Designing a Minibinder Against a Probable Glycosyl Transferase

The target is a probable glycosyl transferase from Crocosphaera watsonii, possibly just one domain of it. The binder has 80 residues.

Target sequence: MSNYTFVFLEIFSQEGGIQAYVKDVLKAYLSLIEKFSNAPKTDIFLLRDAPDCNNPLTSELITYHYLKTLSPWKGRLKLAINLLKHLVTNRPKRVFCGHINLAPLTQFFCQPLGIPYTVLTYGKEV

Starting binder: MEELFEVVNEDTEEIREIRRKLRRLFKKGKNSNAIFVVLLEDGSLFIHYPDGSWVLFRVKKATREAQIKAIKEFLKEVLQ

Predicted starting complex, target first:
């Protein structure tokens, strides 16, 4: 049973201020859950990272869903379908949205399902 | 350590501007139950809750240590 879910645009295939910020969030998150007596299960959805990316943050506590496709619009559709199916099936305690551009999708699914969600934003987007 | 940040609770014009910008992004409405965690340009961390309350972790300098500590404080609040 998944306790927490993250949705990101891309983390590992590009460098930048927002990637550094969300990597720090993930590192902090992982350091905390590793100390729980009953560590939560985590699913991370990555719209534009491919399965062969260099991911230095792998963990047995985390299942990564690499959704990069040949077409950006097919990627967003694939994310919407896979995320909705995941949320309905597993009902995580909270969804973390790591990019402002994914917040409308996150809200659209989480609000009707009654799933709390958190939007992580970088100051230039606000 | 004492230089990492101070917690700000006063509703200043800076805070009002941040809150107005968040409203524009998510349209004022009945369905916003998001927590927003905003890393500001100066490295401060602003957190806005669904009930309209907020907290600001203001830093003197943008340092990675201060950011990570603020992020951990937020995560401790929302994780089990």
């Amino acid at each position: 049973m998944s306790n927490y879910t993250f949705v990101f645009l891309e983390i590992f295939s590009q460098e930048g201020g927002i990637q550094a910020y969300v990597k720090d969030v993930l590192k902090a998150y992982l350091s905390l859950i590793e100390k729980f007596s009953n560590a939560p299960k985590t699913d991370i959805f990555l719209l534009r990272d491919a399965p062969d990316c260099n991911n230095p943050l792998t963990s047995e506590l985390i299942t990564y869903h690499y959704l990069k496709t040949l077409s950006p619009w097919k990627g967003r559709l694939k994310l919407a379908i896979n995320l909705l199916k995941h949320l309905v099936t597993n009902r995580p305690k909270r969804v973390f949205c790591g990019h402002i551009n994914l917040a409308p999708l996150t809200q659209f699914f989480c609000q009707p399902l009654g799933i709390p969600y958190t939007v992580l934003t970088y100051g230039k987007e606000v | 350590m004492e230089e990492l940040f101070e917690v700000v609770n006063e509703d200043t014009e800076e805070i009002r501007e941040i809150r107005r910008k968040l409203r524009r992004l998510f349209k004022k409405g009945k369905n916003s139950n998001a927590i927003f965690v905003v890393l500001l340009e100066d490295g401060s961390l602003f957190i806005h809750y669904p009930d309209g309350s907020w907290v600001l972790f203001r830093v003197k300098k943008a340092t990675r240590e201060a950011q990570i500590k603020a992020i951990k404080e937020f995560l401790k609040e929302v994780l089990q």

The site includes a target strand running from Tyr117 to Tyr122 and a helical face bearing Tyr21, Asp24, Ala28, Tyr29 and Leu32. The binder's second strand pairs with the target strand, its second helix covers the helical face, and its first helix reaches target Ala103 and Val126. Every structure and binding effect described here is computed rather than measured.

Round 1. The starting design, as the current lead, receives arginine in place of Leu25, a first-helix residue that packs against target Val126. Predicted affinity is about the same, and the mutation is set aside. Arginine rests on target Ile100 and hydrogen bonds to Asn101, while binder Val38 loses touch with target Val126. The gains and losses may cancel.

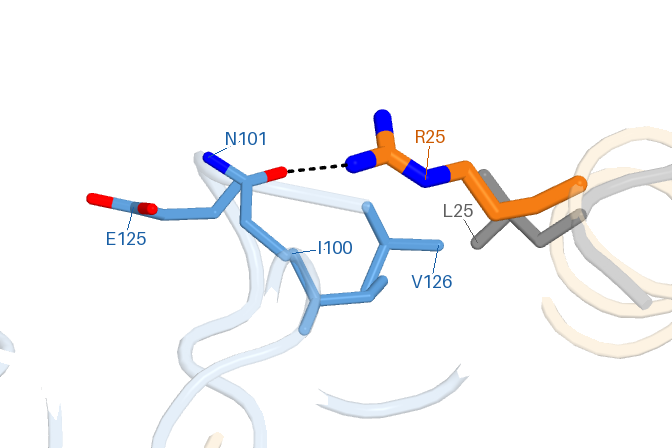
Arginine in place of Leu25 near target Ile100, Asn101 and Val126, with the old side chain gray, the new one orange and target residues blue. Each close-up shows one of several predicted models, with close polar atoms joined by dashes; some don't hold up in repeat predictions, and the text doesn't count them.

Round 2. Histidine goes in place of Ile68, which lies against target Asp24 from the second helix. The prediction hardly moves, so isoleucine stays. The ring settles on target Lys27 and Ala28, and binder Gln67 hydrogen bonds to target Asp24, apparently an even exchange.

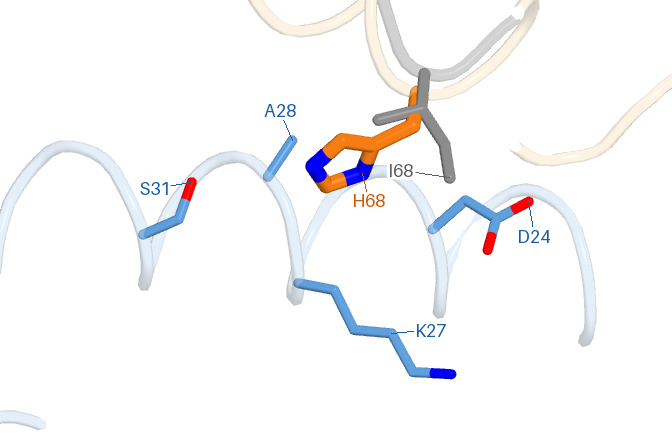
Histidine in place of Ile68, with target Asp24, Lys27, Ala28 and Ser31.

Round 3. The mutation is lysine in place of Leu75, a second-helix residue nestled among target Ala28, Tyr29, Leu32 and Phe96. The variant is far less likely to bind, by the model, and is dropped. No reliable bound arrangement emerges, so its contacts cannot be read. Burying a charge among these largely nonpolar groups is probably too costly.

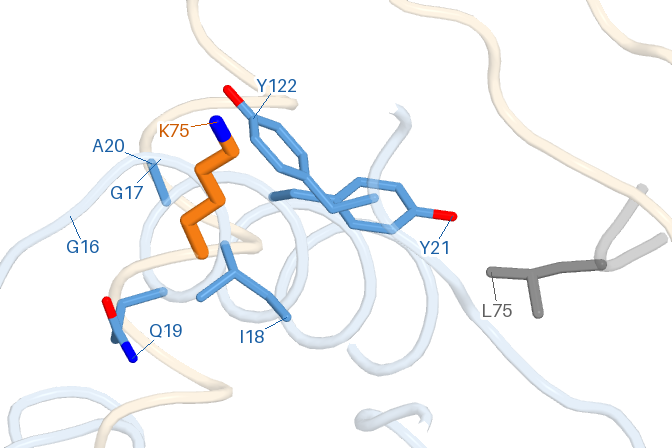
Lysine in place of Leu75, laid onto the current lead's pose, with target Gly16 through Tyr21 and Tyr122.

Round 4. Valine is tried in place of Leu75, in the same hydrophobic pocket. It comes out behind in the prediction, and leucine remains. Valine touches target Tyr29 and Leu32 but misses Ala28 and Phe96, and a new salt bridge from binder Glu41 to target Lys124 does not compensate. The pocket seems to need reach as well as nonpolar character.

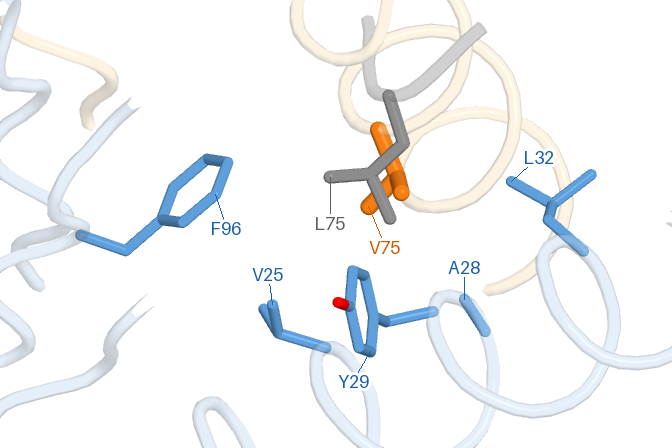
Valine in place of Leu75, with target Val25, Ala28, Tyr29, Leu32 and Phe96.

Round 5. This round puts valine in place of Ala34, a loop residue touching target Tyr117. The two designs are predicted to bind about equally, and the current lead stands. Valine meets the same tyrosine and finds no further partner, so its extra bulk appears to add little.

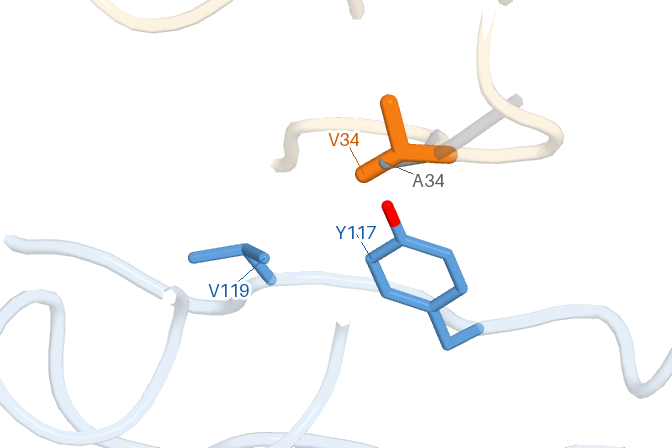
Valine in place of Ala34, with target Tyr117 and Val119.

Round 6. Glutamine goes in place of Val37, a second-strand residue that packs on target Leu120 and hydrogen bonds through its backbone to Tyr21, Val119 and Thr121. Predicted affinity decreases, and valine is retained. Glutamine keeps all these partners, although binder Ile68 loses contact with target Asp24. A polar amide probably suits the leucine surface less well than valine, whose branched shape also favors a strand.

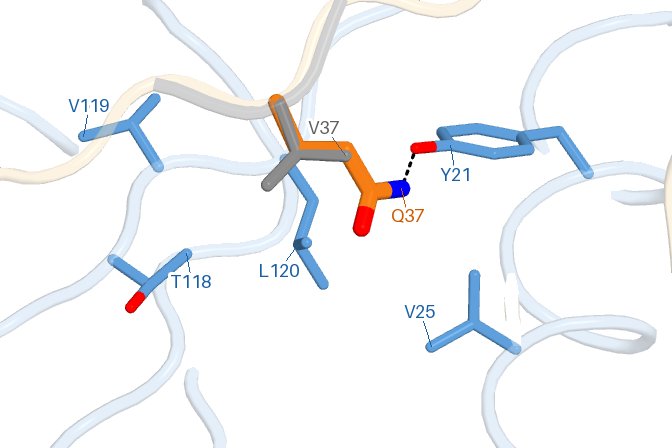
Glutamine in place of Val37, with target Tyr21, Val25 and Thr118 through Leu120.

Round 7. Next comes valine in place of Phe26, whose ring extends from the first helix to target Ala103 and Val119. The model sees little difference, and the mutation is not adopted. Valine makes no lasting target contact, and binder Asn31 loses its backbone hydrogen bond to target Gln111. These contacts seem dispensable here.

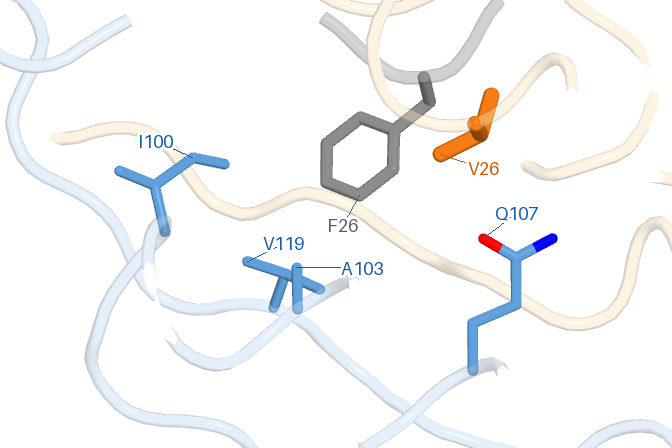
Valine in place of Phe26, with target Ile100, Ala103, Gln107 and Val119.

Round 8. Glycine is tested in place of Arg64, which forms a salt bridge from the second helix to target Asp24 but also lies near the positive Lys27. Predicted affinity holds roughly level, so arginine stays. Glycine contacts neither, while binder Gln67 bonds to target Asp24 and binder Ile71 reaches target Ala28. Repulsion from the lysine may have offset much of the salt bridge's value.

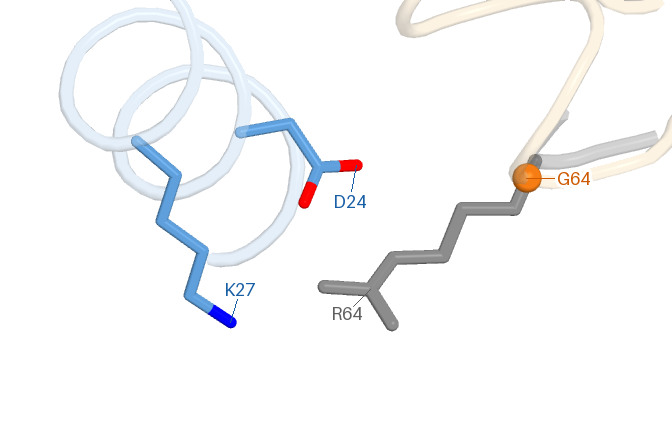
Glycine in place of Arg64, with target Asp24 and Lys27.

Round 9. The mutation is lysine in place of Ser32, a loop residue that only grazes target Gln107, Gln111 and Tyr117. This variant is predicted to bind better and becomes the current lead. Lysine merely brushes target Gln111, but the neighboring binder Asn31 gains a hydrogen bond to target Tyr117. The benefit may therefore be indirect, arising from how the loop sits.

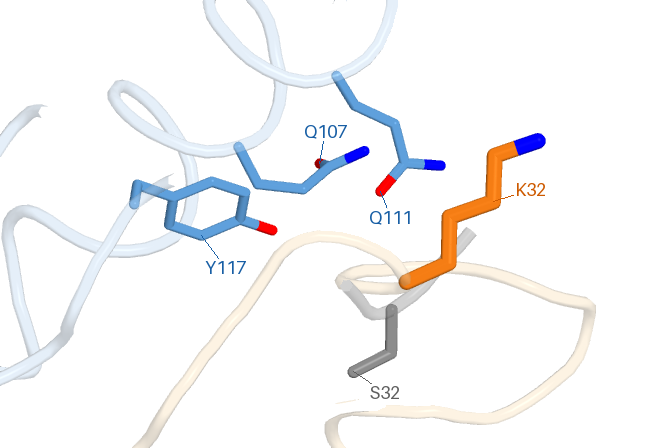
Lysine in place of Ser32, with target Gln107, Gln111 and Tyr117.

Round 10. With Lys32 carried forward, the binder receives arginine in place of Ile68, which packs against target Asp24. The design comes out behind in the prediction and is discarded. Arginine does form a salt bridge with the aspartate, but binder Lys72 leaves target Ala28 and approaches the like-charged target Lys35. Since histidine was tolerated earlier, the trouble may be arginine's length and full charge disturbing its neighbors.

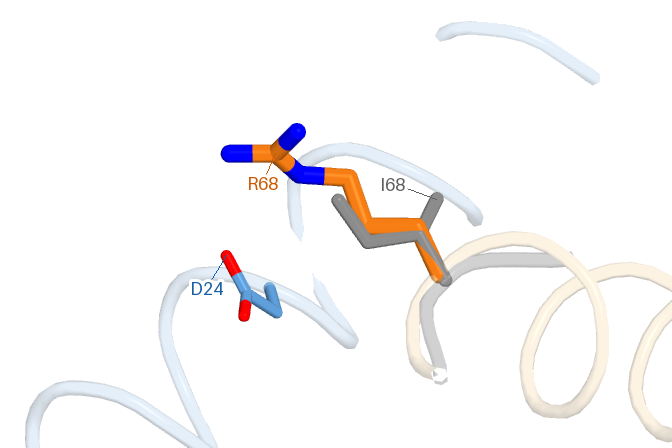
Arginine in place of Ile68, with target Asp24.

Round 11. Alanine goes in place of Asn33, a loop residue that, in the current lead, packs on target Tyr117 and shares a backbone hydrogen bond with it. The model rates binding as less likely, so asparagine stays. Alanine keeps the packing but loses the bond, and binder Leu22 and Val38 lose contact with target Val126. Because alanine has the same backbone groups, a shift of the loop is a plausible cause.

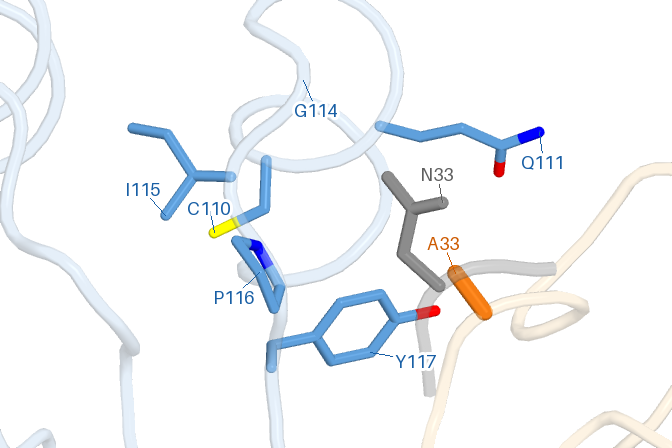
Alanine in place of Asn33, with target Cys110, Gln111 and Gly114 through Tyr117.

Round 12. Tyrosine is tried in place of Leu39, a second-strand residue that packs on target Tyr21 and Tyr122 and pairs with the backbone of Thr121 and Gly123. Predicted affinity falls, and the current lead is unchanged. The backbone pairing and Tyr122 contact survive, but packing on target Tyr21 disappears, as does that of binder Val38 on target Thr121. The larger, flatter side chain probably fits poorly between the target's rings.

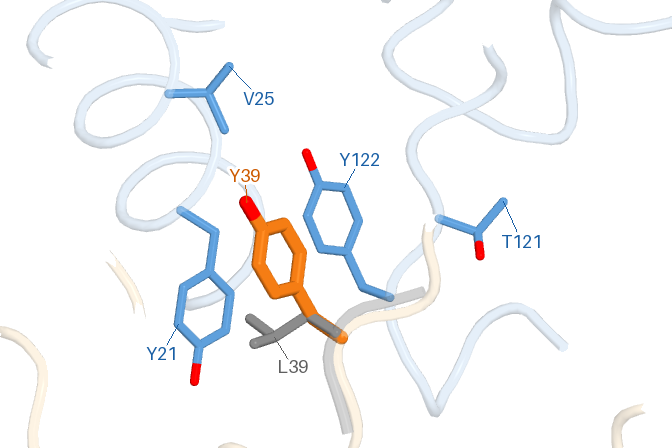
Tyrosine in place of Leu39, with target Tyr21, Val25, Thr121 and Tyr122.

Round 13. This round puts histidine in place of Lys32, the loop residue brushing target Gln111. The variant is predicted to bind worse, and lysine is kept. Like the original serine, histidine skims target Gln107, Gln111 and Tyr117, while binder Leu22 and Val38 lose target Val126. These faint local contacts do not explain the preference for lysine.

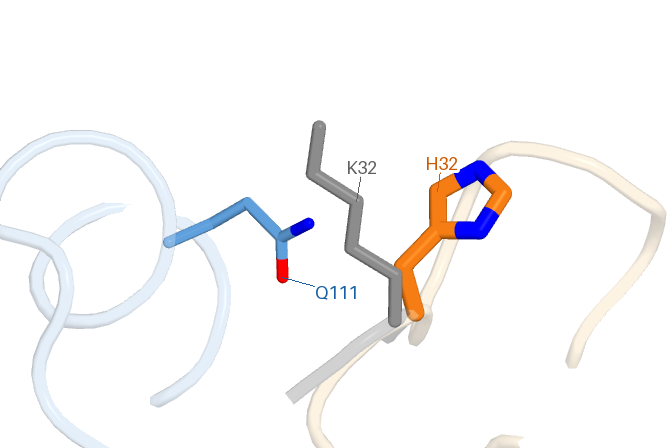
Histidine in place of Lys32, with target Gln111.

Round 14. Valine in place of Leu75 is now tested alongside Lys32, replacing the leucine that touches target Ala28, Tyr29, Leu32 and Phe96. It comes out far behind in the prediction and is rejected. Valine again reaches only Tyr29 and Leu32, and this time binder Leu79 also loses target Phe96. Underfilling the pocket seems to loosen the surrounding packing.

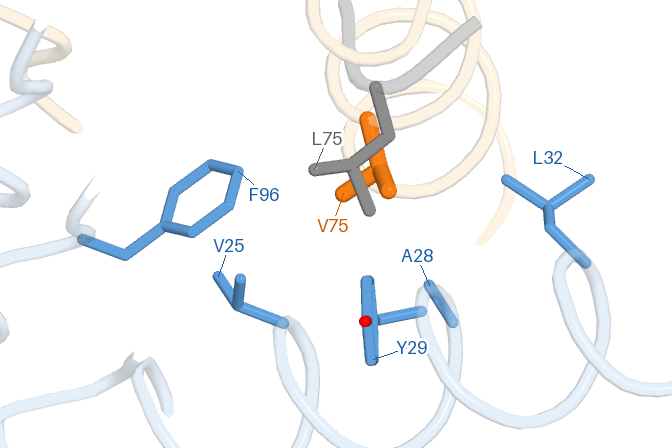
Valine in place of Leu75 in the Lys32 design, with target Val25, Ala28, Tyr29, Leu32 and Phe96.

Round 15. Leucine goes in place of the binder's Phe36, which rests on target Val119 from the second strand. Predicted affinity decreases, so phenylalanine remains. Leucine still touches Val119, and binder Leu25 and Phe26 even gain target contacts. The contacts alone do not account for the decline, though the broader ring may fill this space better.

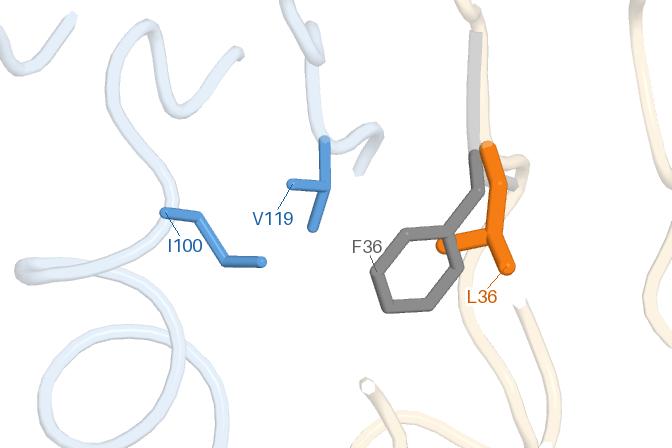
Leucine in place of binder Phe36, with target Ile100 and Val119.

Round 16. Arginine in place of Leu25 is tested alongside Lys32, in a design where this first-helix leucine makes only glancing contact with target Ile100. The variant is more likely to bind, by the model, and becomes the current lead. Arginine packs on target Ile100 and hydrogen bonds to its backbone. In round 1 the same mutation gave up packing on target Val126, whereas here leucine has little to surrender, which may explain the different outcomes.

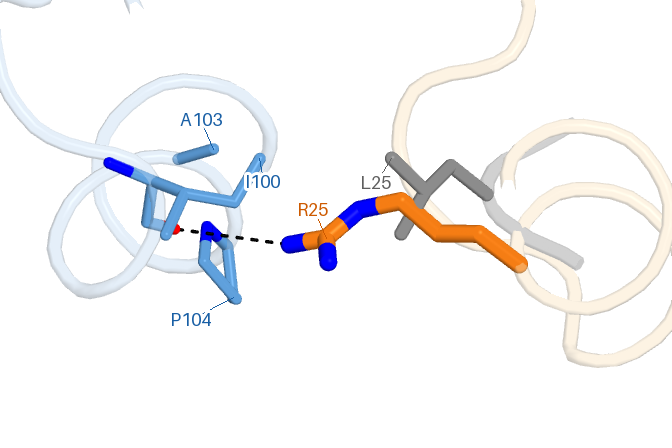
Arginine in place of Leu25 in the Lys32 design, with target Ile100, Ala103 and Pro104.

The best design overall carries lysine in place of Ser32 and arginine in place of Leu25. It is predicted to bind better than the starting design, and its interface is modelled with confidence.

Final binder: MEELFEVVNEDTEEIREIRRKLRRRFKKGKNKNAIFVVLLEDGSLFIHYPDGSWVLFRVKKATREAQIKAIKEFLKEVLQ

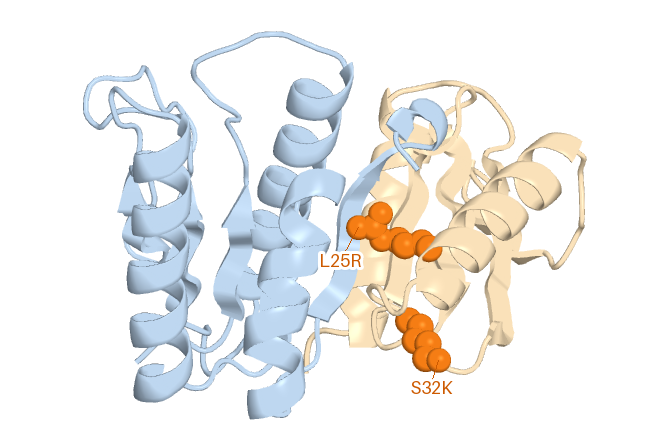
The final complex, with the target pale blue, the binder pale orange and the side chains that differ from the start shown as orange spheres.

The predictions favor a binder that combines strand pairing with closely fitted hydrophobic packing. Binder Ile35, Val37 and Leu39 pair with the target backbone between Tyr117 and Gly123. Along this strand, the model prefers phenylalanine to leucine at position 36, valine to glutamine at 37, and leucine to tyrosine at 39. On the second helix, position 75 is the most sensitive one tested and favors leucine, which spans target Ala28, Tyr29, Leu32 and Phe96. Binder Ile71, Val78 and Leu79 extend that patch, although they are untested.

At the edges, the predictions favor lysine at binder position 32, asparagine at 33 and, with Lys32 present, arginine at 25 to reach target Ile100. Positions 26, 34 and 64 tolerate the substitutions tried. The predictions argue against a charged or shorter side chain at 75, and against arginine at 68, where a salt bridge to target Asp24 comes with lost packing nearby.